# Reading a Nanobody Interface on a Bacterial TIR Domain

The target is a TIR domain-containing protein from Gammaproteobacteria; the chain used here may be just one domain of it. TIR domains are best known as signalling modules in immune systems.

Target sequence: MIEKQSLNLFISYCHADETSKETFEKFLVTLRKNGEIHDWNDRLIDVGDKFDSEIKKNLEESDIVCLLISQDFLNSEYCMNEELFRALNQVENGKSRIVPIILDHCMWLDTEISNYMAIPKDGTPISEFSSENKAWMQVIESIKKVVKKLEKEPLKKKR

The site combines several surfaces. One long loop region, from His105 to Pro125, offers greasy side chains (Met107, Trp108, Leu109, Met117) and acidic ones (Asp110, Asp122). Beside it lie a strand with Arg97 and Ile98, and helix residues that include Glu92, Glu128, Lys145 and Lys149.

The binder is a nanobody, numbered straight along its chain rather than by an antibody scheme.

Starting binder: QVQLQESGGGLVQPGGSLRLSCAASGFTSSISIMGWFRQAPGKEREFVAASYRSSGSTNYADSVKGRFTISTDNAKNTVYLQMNSLNSGDTAVYYCAAIIWDEDDLPLGRATWYWGQGTQVTVSS

Here is the predicted structure of the unmutated complex.
């Protein structure tokens, strides 16, 4: 009998993108109601605060890490620092999945973000879709694929 | 396995134009993004332009917006970079790049990057 894993999701974003984060959360409600994810947490990454142990702990406890990528995110010294990317590498080694979500045209291909597979498909920005809802539906379909992959893998050691 | 071959580099006067080409061969159906990077002597490689395969959308570095145009011929698996209004700051080796998302490894994946050998562009009077 295969045990169904209920997965946790973490959302990282910068202040300028709070509206996009709230829109994303509306679609996540359906995934939670269907039992496809257990829950999610979010953390605003703000200018002037150091990368702290609370953010690192939240990353390590999550199964799926979503990064809301915009030019404001890329310009933020807090969002784009070595400690964050070191923590992302560690959680990826522990079998968590890093998922950049490209909100708008930005210079993400010139950064470490380009090392991860991005959504919507091929890293096409949400802003390129004729309907924002169509873009978020594609994001959700991709997250469902991530959930299915994680459910089929051998149980990983969790903290 | 993707192989990339650039062509079209050369010497051009300031204000002039060049068109670079990059042909991809091998397992090209998995290519998600094709684009161009450049590296001037003593500098780090920097992004120039990219074309997203699935949407046809394009992205440009600020330093080249309005002067450079990326385009594709998907039947030939070829990407082009039309470079207009060239100045001395554009002198560099230009590299074609392709990014592959392995469908079977979604969503495990890191991107796999493939690079061409580079073609020299020199802008001098």

Its CDR2 lies along the target's Asp122 to Glu128 stretch, its framework Phe47 packs on the target's Met107 and Leu109, and its long CDR3 reaches the strand and the lysine-bearing helix. Every structure and outcome below is computed, not measured, so real binding could turn out differently. Each variant is compared with the incumbent, the best design so far, and replaces it only if predicted to be better.

## 1. S55D

Is it true, as a colleague thinks, that the S55D variant binds the target more poorly than the incumbent? Yes, your colleague is right: binding is predicted to be worse, and the incumbent stays.

Ser55, in CDR2, hydrogen-bonds to the target's Thr124 and packs against it. With Asp55, the model cannot settle on a trustworthy placement, so there are no new contacts to read. One plausible reason is charge: the target's acidic Asp122 and Glu128 are close to this part of CDR2.

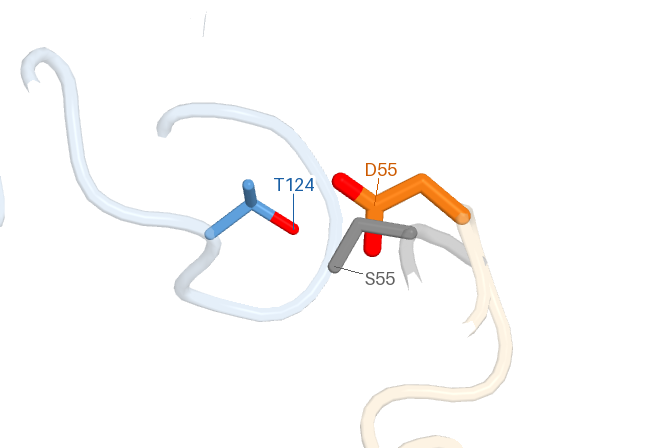
S55D in close-up, with the old side chain in gray, the new one in orange and the target's Thr124 in blue. Each close-up shows one of several predicted models, with close polar atoms joined by dashes; the discussion ignores those that don't recur across predictions.

## 2. D102I

Quick question: does D102I make the binder bind the target better? No, predicted binding stays about the same, so the substitution is not kept.

Asp102, in CDR3, only brushes the target's Met117, and Ile102 has no lasting contact at all. Nearby, the binder's Leu108 gains packing on the target's Val99 and Met117, while Leu106 loses Met117 and Asp104 loses a backbone hydrogen bond to Lys149. A side chain that does so little at the interface can probably change without much consequence.

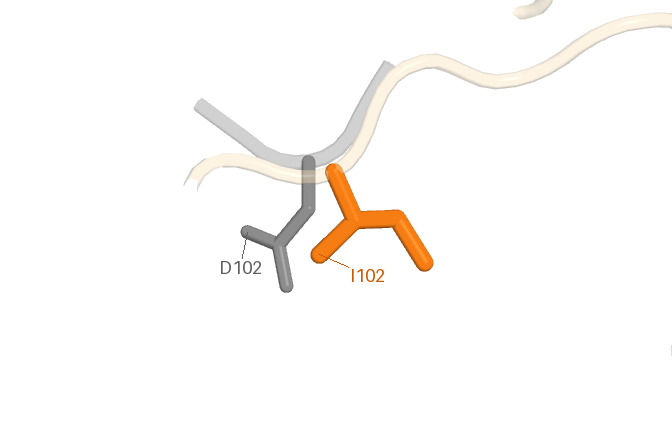
D102I in close-up, where no target residue is near enough to be drawn.

## 3. G109N

Would you expect G109N to help this binder engage the target? No, predicted engagement seems unaffected, and the incumbent stays.

Gly109, in CDR3, makes only slight contact with the target's Tyr116 and Met117. Asn109 looks busier: its side chain hydrogen-bonds to the backbone of the target's Ile98, and its own backbone pairs with that of Met117. The contacts do not explain why these additions bring no predicted gain.

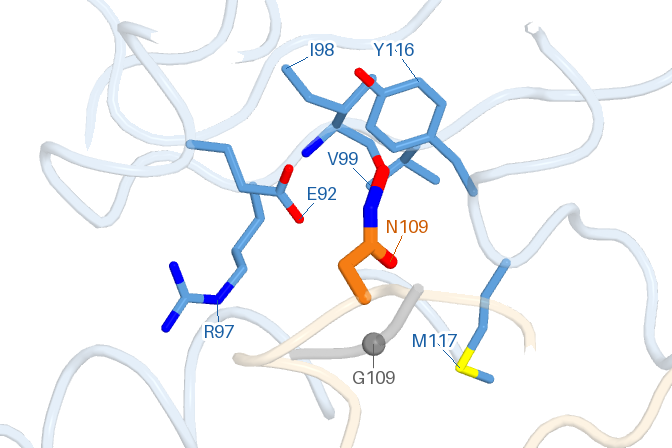
G109N in close-up, with the target's Glu92, Arg97, Ile98, Val99, Tyr116 and Met117.

## 4. I33Y/S57H/L106I/G109L

Classify the effect of I33Y/S57H/L106I/G109L on binding to the target as increased, decreased or unchanged. Decreased, and by a large margin in the prediction; none of the four is kept.

In the incumbent, Ile33 packs on the target's Trp108 and Leu109, Ser57 hydrogen-bonds to Glu128, Leu106 packs on Met117, and Gly109 sits lightly near Tyr116 and Met117. The variant yields no dependable pose, so what replaces those contacts is unknown. Four substitutions arrived together, and this result cannot say which did the harm.

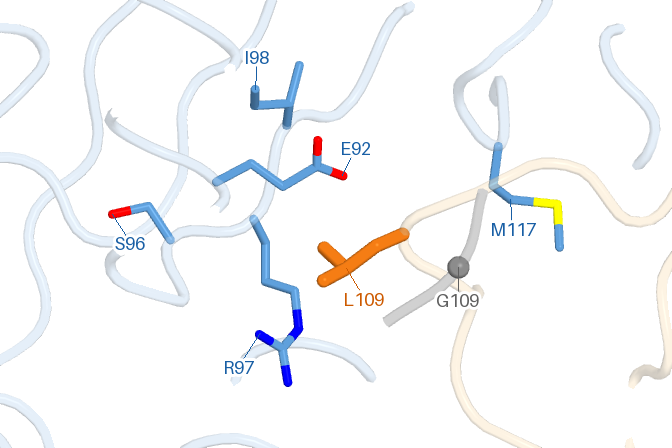
The G109L part of the variant in close-up, with the target's Glu92, Ser96, Arg97, Ile98 and Met117.

## 5. G109M

Is a colleague right that the G109M variant binds the target more poorly than the incumbent? No, binding is predicted to be comparable, and the incumbent stays.

Where Gly109 had little to offer, Met109 packs on the target's Arg97, Val99, Met117 and Val146, and its backbone pairs with that of Met117. Pro107 also gains a backbone hydrogen bond to Arg97. In exchange, the binder's Leu106 loses its packing on Met117 and Pro107 loses Val146. The likely reading is that the new greasy contacts are offset by those lost next door.

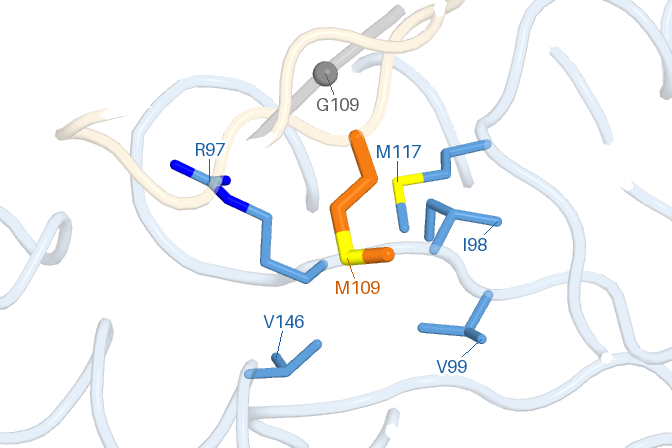
G109M in close-up, with the target's Arg97, Ile98, Val99, Met117 and Val146.

## 6. N59Y

Quick question: does N59Y make the binder bind the target better? No, it is predicted to bind about as well as before, and the substitution is dropped.

Asn59, in CDR2, uses its side chain to hydrogen-bond to the backbone of the target's Cys106. Tyr59 gives that up and packs on His105, Cys106 and Met107 instead, while the binder's Ser55 loses its contacts with Thr124. A polar bond seems to have been traded for aromatic packing, with no clear profit.

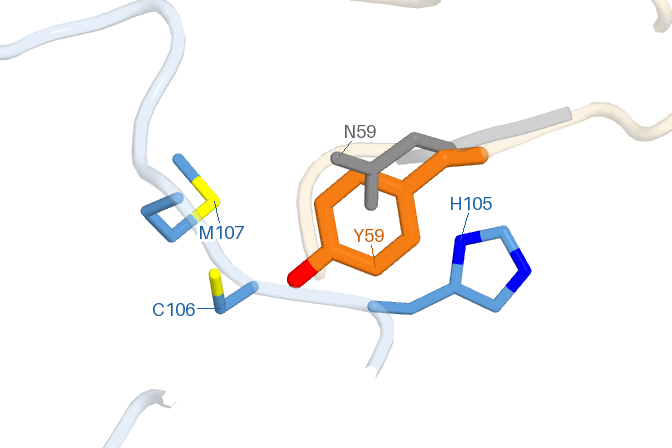
N59Y in close-up, with the target's His105, Cys106 and Met107.

## 7. L106I

Would you expect L106I to help this binder engage the target? Yes, it is predicted to help, and the variant becomes the incumbent.

Leu106, in CDR3, packs on the target's Met117. Ile106 packs on Lys145, Val146 and Lys149 instead. Around it, the binder's Asp104 and Asp105 form salt bridges with Lys149 and Lys145, and Pro107 reaches Ile119; only Asp104's backbone hydrogen bond to Lys149 is lost. Since leucine and isoleucine are so alike in size and greasiness, the new pairing of opposite charges may matter more than the side chain itself. The same substitution was in the failed foursome of trial 4, so it was probably not the culprit there.

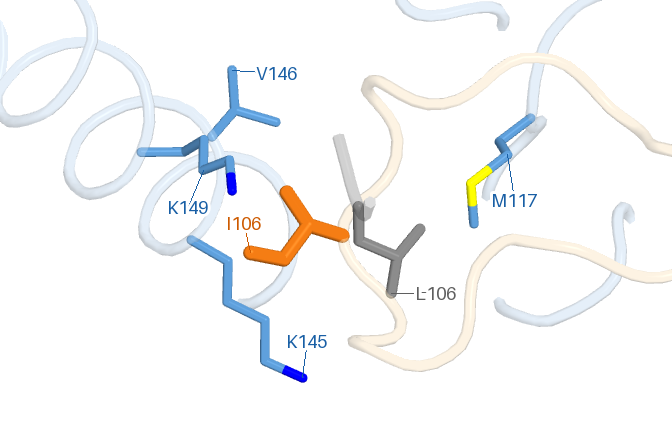
L106I in close-up, with the target's Met117, Lys145, Val146 and Lys149.

## 8. S54D

Classify the effect of S54D on binding to the target as increased, decreased or unchanged. Decreased, according to the prediction, so Ser54 stays.

Ser54, in CDR2, packs on the target's Lys121 and Asp122, and hydrogen-bonds to Asp122 and Thr124. Asp54 puts a negative charge close to the negative Asp122, and repulsion is the natural inference. The binder's Ser55 also loses its hydrogen bond to Thr124, and Trp101 its packing on Tyr116.

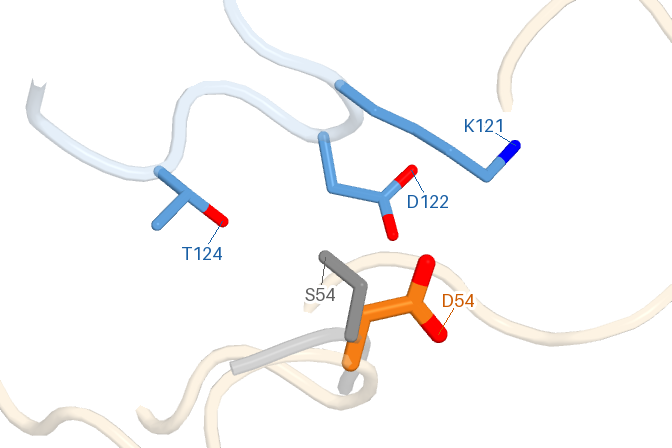
S54D in close-up, with the target's Lys121, Asp122 and Thr124.

## 9. W113Q

Does the W113Q variant bind the target more poorly than the incumbent, as a colleague suspects? Yes, the prediction agrees: it binds worse, and Trp113 stays.

Trp113, late in CDR3, packs on the target's Leu109 and Ser114 and hydrogen-bonds to the backbone of Ser114. Gln113 hydrogen-bonds to Ser114 and Asn115, so polar contact survives. The disturbance nearby may be what costs: Asp104 loses its salt bridge with Lys149, Asp105 switches from Lys145 to Lys149, and Ile106 loses Val146. Phe37's new packing on Leu109 does not make up for it.

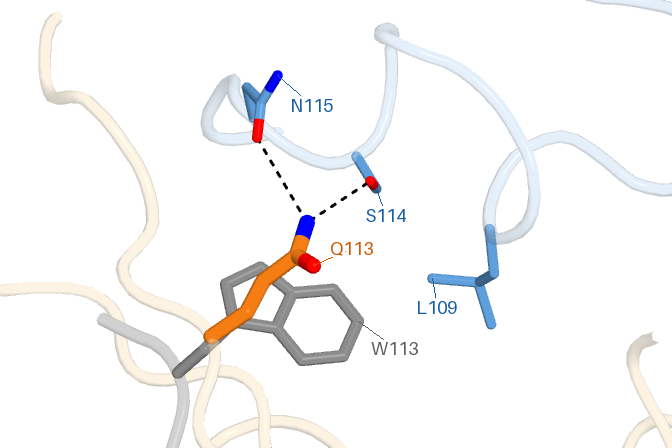
W113Q in close-up, with the target's Leu109, Ser114 and Asn115.

## 10. R110K

Quick question: does R110K make the binder bind the target better? No, predicted binding stays about the same, and Arg110 is retained.

In the incumbent, Arg110 of CDR3 packs on the target's Tyr116, and Lys110 does the same. Both side chains are long and positively charged, which probably explains why the exchange makes so little difference.

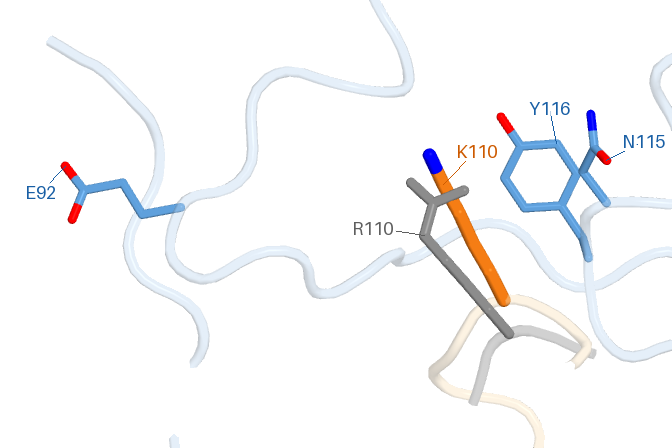
R110K in close-up, with the target's Glu92, Asn115 and Tyr116.

## 11. S54N

Would you expect S54N to help this binder engage the target? No, it is predicted to hinder engagement, and the incumbent stays.

Asn54 keeps a side-chain hydrogen bond to the target's Asp122, but loses Ser54's backbone hydrogen bond to that residue, as well as its contacts with Lys121 and Thr124. Farther off, the binder's Asp105 loses its salt bridge with Lys145. Asparagine carries no charge, so repulsion cannot be the reason here; its larger size may fit this spot less well.

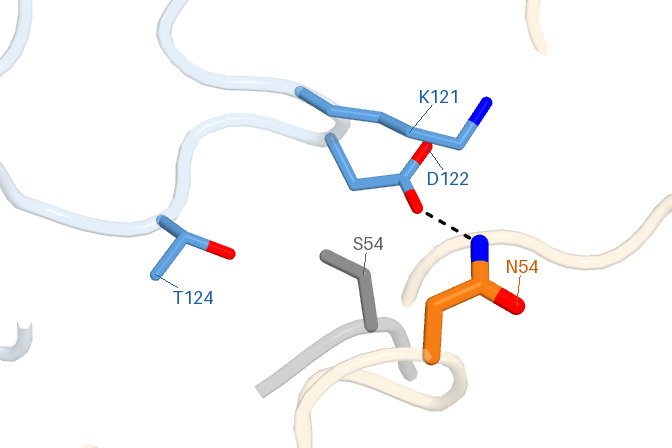
S54N in close-up, with the target's Lys121, Asp122 and Thr124.

## 12. S32F/S54T/W101Y/P107S

Classify the effect of S32F/S54T/W101Y/P107S on binding to the target as increased, decreased or unchanged. Decreased, in the prediction, and all four are set aside.

Phe32 still packs on the target's Asp122 but loses Ser32's hydrogen bond to it. Thr54 keeps its hydrogen bonds to Asp122 but loses Lys121 and Thr124. Tyr101 holds on to Met117 alone, where Trp101 also touched Tyr116 and Asp122. Ser107 gives up Pro107's packing on Met117, Ile119, Ser142 and Val146 for a backbone hydrogen bond to Arg97 and contact with Lys149. The binder's Asp104 also loses its salt bridge with Lys149. The blame cannot be divided among the four.

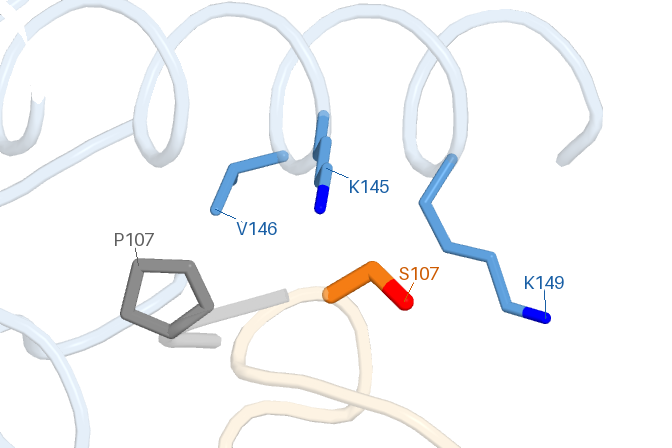
The P107S part of the variant in close-up, the old binder laid onto the new pose, with the target's Lys145, Val146 and Lys149.

## 13. I106L/P107Y/R110K/W113Y

Would a colleague be right that the I106L/P107Y/R110K/W113Y variant binds the target more poorly than the incumbent? Yes, and the predicted drop is large; the incumbent stays.

These CDR3 positions hold packing on the target's lysine-bearing helix (Ile106, Pro107), on Tyr116 (Arg110) and on Leu109 and Ser114 (Trp113). The variant gives no pose worth trusting, so the contacts offer no explanation. R110K alone was neutral on this same incumbent, so it is an unlikely sole cause; the other three cannot be separated.

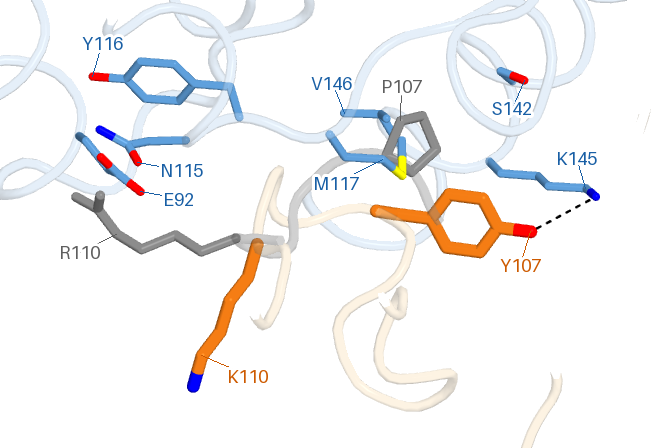
The P107Y and R110K parts of the variant in close-up, with the target's Glu92, Asn115, Tyr116, Met117, Ser142, Lys145 and Val146.

## 14. W101Y

Quick question: does W101Y make the binder bind the target better? Yes, predicted binding goes up, and the variant becomes the incumbent, now carrying L106I and W101Y.

Trp101, in CDR3, packs on the target's Tyr116, Met117 and Asp122. Tyr101 keeps Met117 and Asp122, exchanges Tyr116 for Ala118, and adds a side-chain hydrogen bond to the backbone of Ala118. Elsewhere, the binder's Ile33 gains Asp122, Phe37 gains Leu109 and Asn59 gains His105, while Ala111 loses Asn115. Tyrosine probably suits this spot by being both aromatic and polar. Trial 12 included the same substitution, so its loss more likely came from the companions.

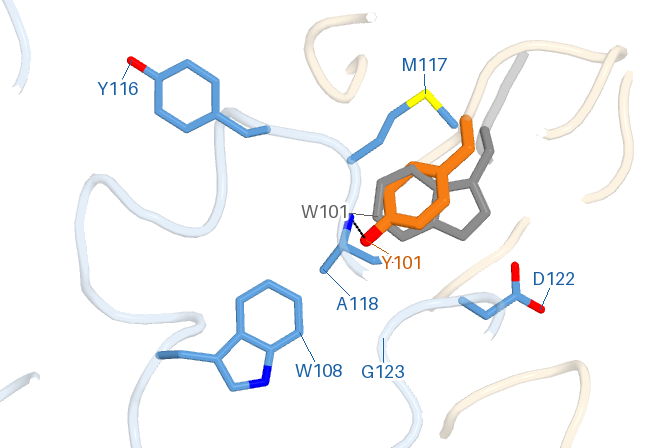
W101Y in close-up, with the target's Trp108, Tyr116, Met117, Ala118, Asp122 and Gly123.

## 15. Y52S/I100V/L108T/W113K

Would you expect Y52S/I100V/L108T/W113K to help this binder engage the target? Yes, it is predicted to help, and all four substitutions join the incumbent.

Tyr52 hydrogen-bonds to the target's Trp108 and packs on Gly123 and Pro125; Ser52 instead hydrogen-bonds to Thr124 and the backbone of Asp122. Position 100 has no steady contact before or after. Thr108 largely gives up Leu108's contacts with Ser96, Val146, Lys149 and Leu150. Lys113 loses Leu109 but hydrogen-bonds to Ser114 and Asn115. There are losses too, such as Ser57's hydrogen bond to Glu128. Small, polar Ser52 may suit the Asp122 stretch, but no single substitution can claim the gain.

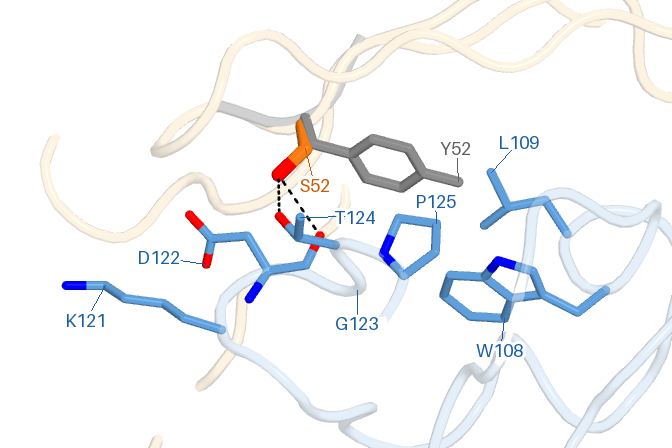
The Y52S part of the variant in close-up, with the target's Trp108, Leu109, Lys121, Asp122, Gly123, Thr124 and Pro125.

## The best design

This last variant is the overall best. It carries L106I, W101Y and Y52S/I100V/L108T/W113K, and is predicted to bind far better than the starting binder.

Final binder: QVQLQESGGGLVQPGGSLRLSCAASGFTSSISIMGWFRQAPGKEREFVAASSRSSGSTNYADSVKGRFTISTDNAKNTVYLQMNSLNSGDTAVYYCAAIVYDEDDIPTGRATKYWGQGTQVTVSS

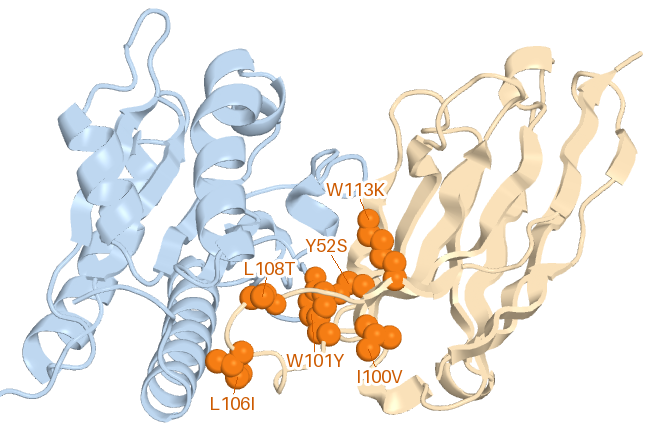
The whole final complex, target in pale blue and binder in pale orange, with the side chains that differ from the start as orange spheres.

## What this target wants from a binder

Against the target's Asp122 and Thr124, the predictions favor small, uncharged, polar side chains in CDR2. Serine at 54 and 55 is the safest choice: aspartate is predicted to hurt at both, and asparagine at 54. Serine at 52 looks promising, though it was tested only alongside other substitutions.

In CDR3, position 101 favors tyrosine, which combines packing on Met117 with a hydrogen bond to Ala118. Position 106 favors isoleucine over leucine beside the target's Lys145 and Lys149. The salt bridges that first accompanied it are absent from the final interface, so their importance is uncertain. Position 110 accepts either long, positive side chain, and in the final design Arg110 pairs with the target's Glu92. At 113, glutamine is predicted to hurt, while lysine appears in the best design, its own share unknown.

Positions 59, 102 and 109 tolerated the changes tried, so extra contacts there promise little. Phe47 and Ile33 cover the target's greasy patch around Met107, Trp108 and Leu109. Phe47 was never varied, and Ile33 only within a failed combination, so keeping both is caution rather than a tested rule. Above all, avoid adding negative charge near Asp122.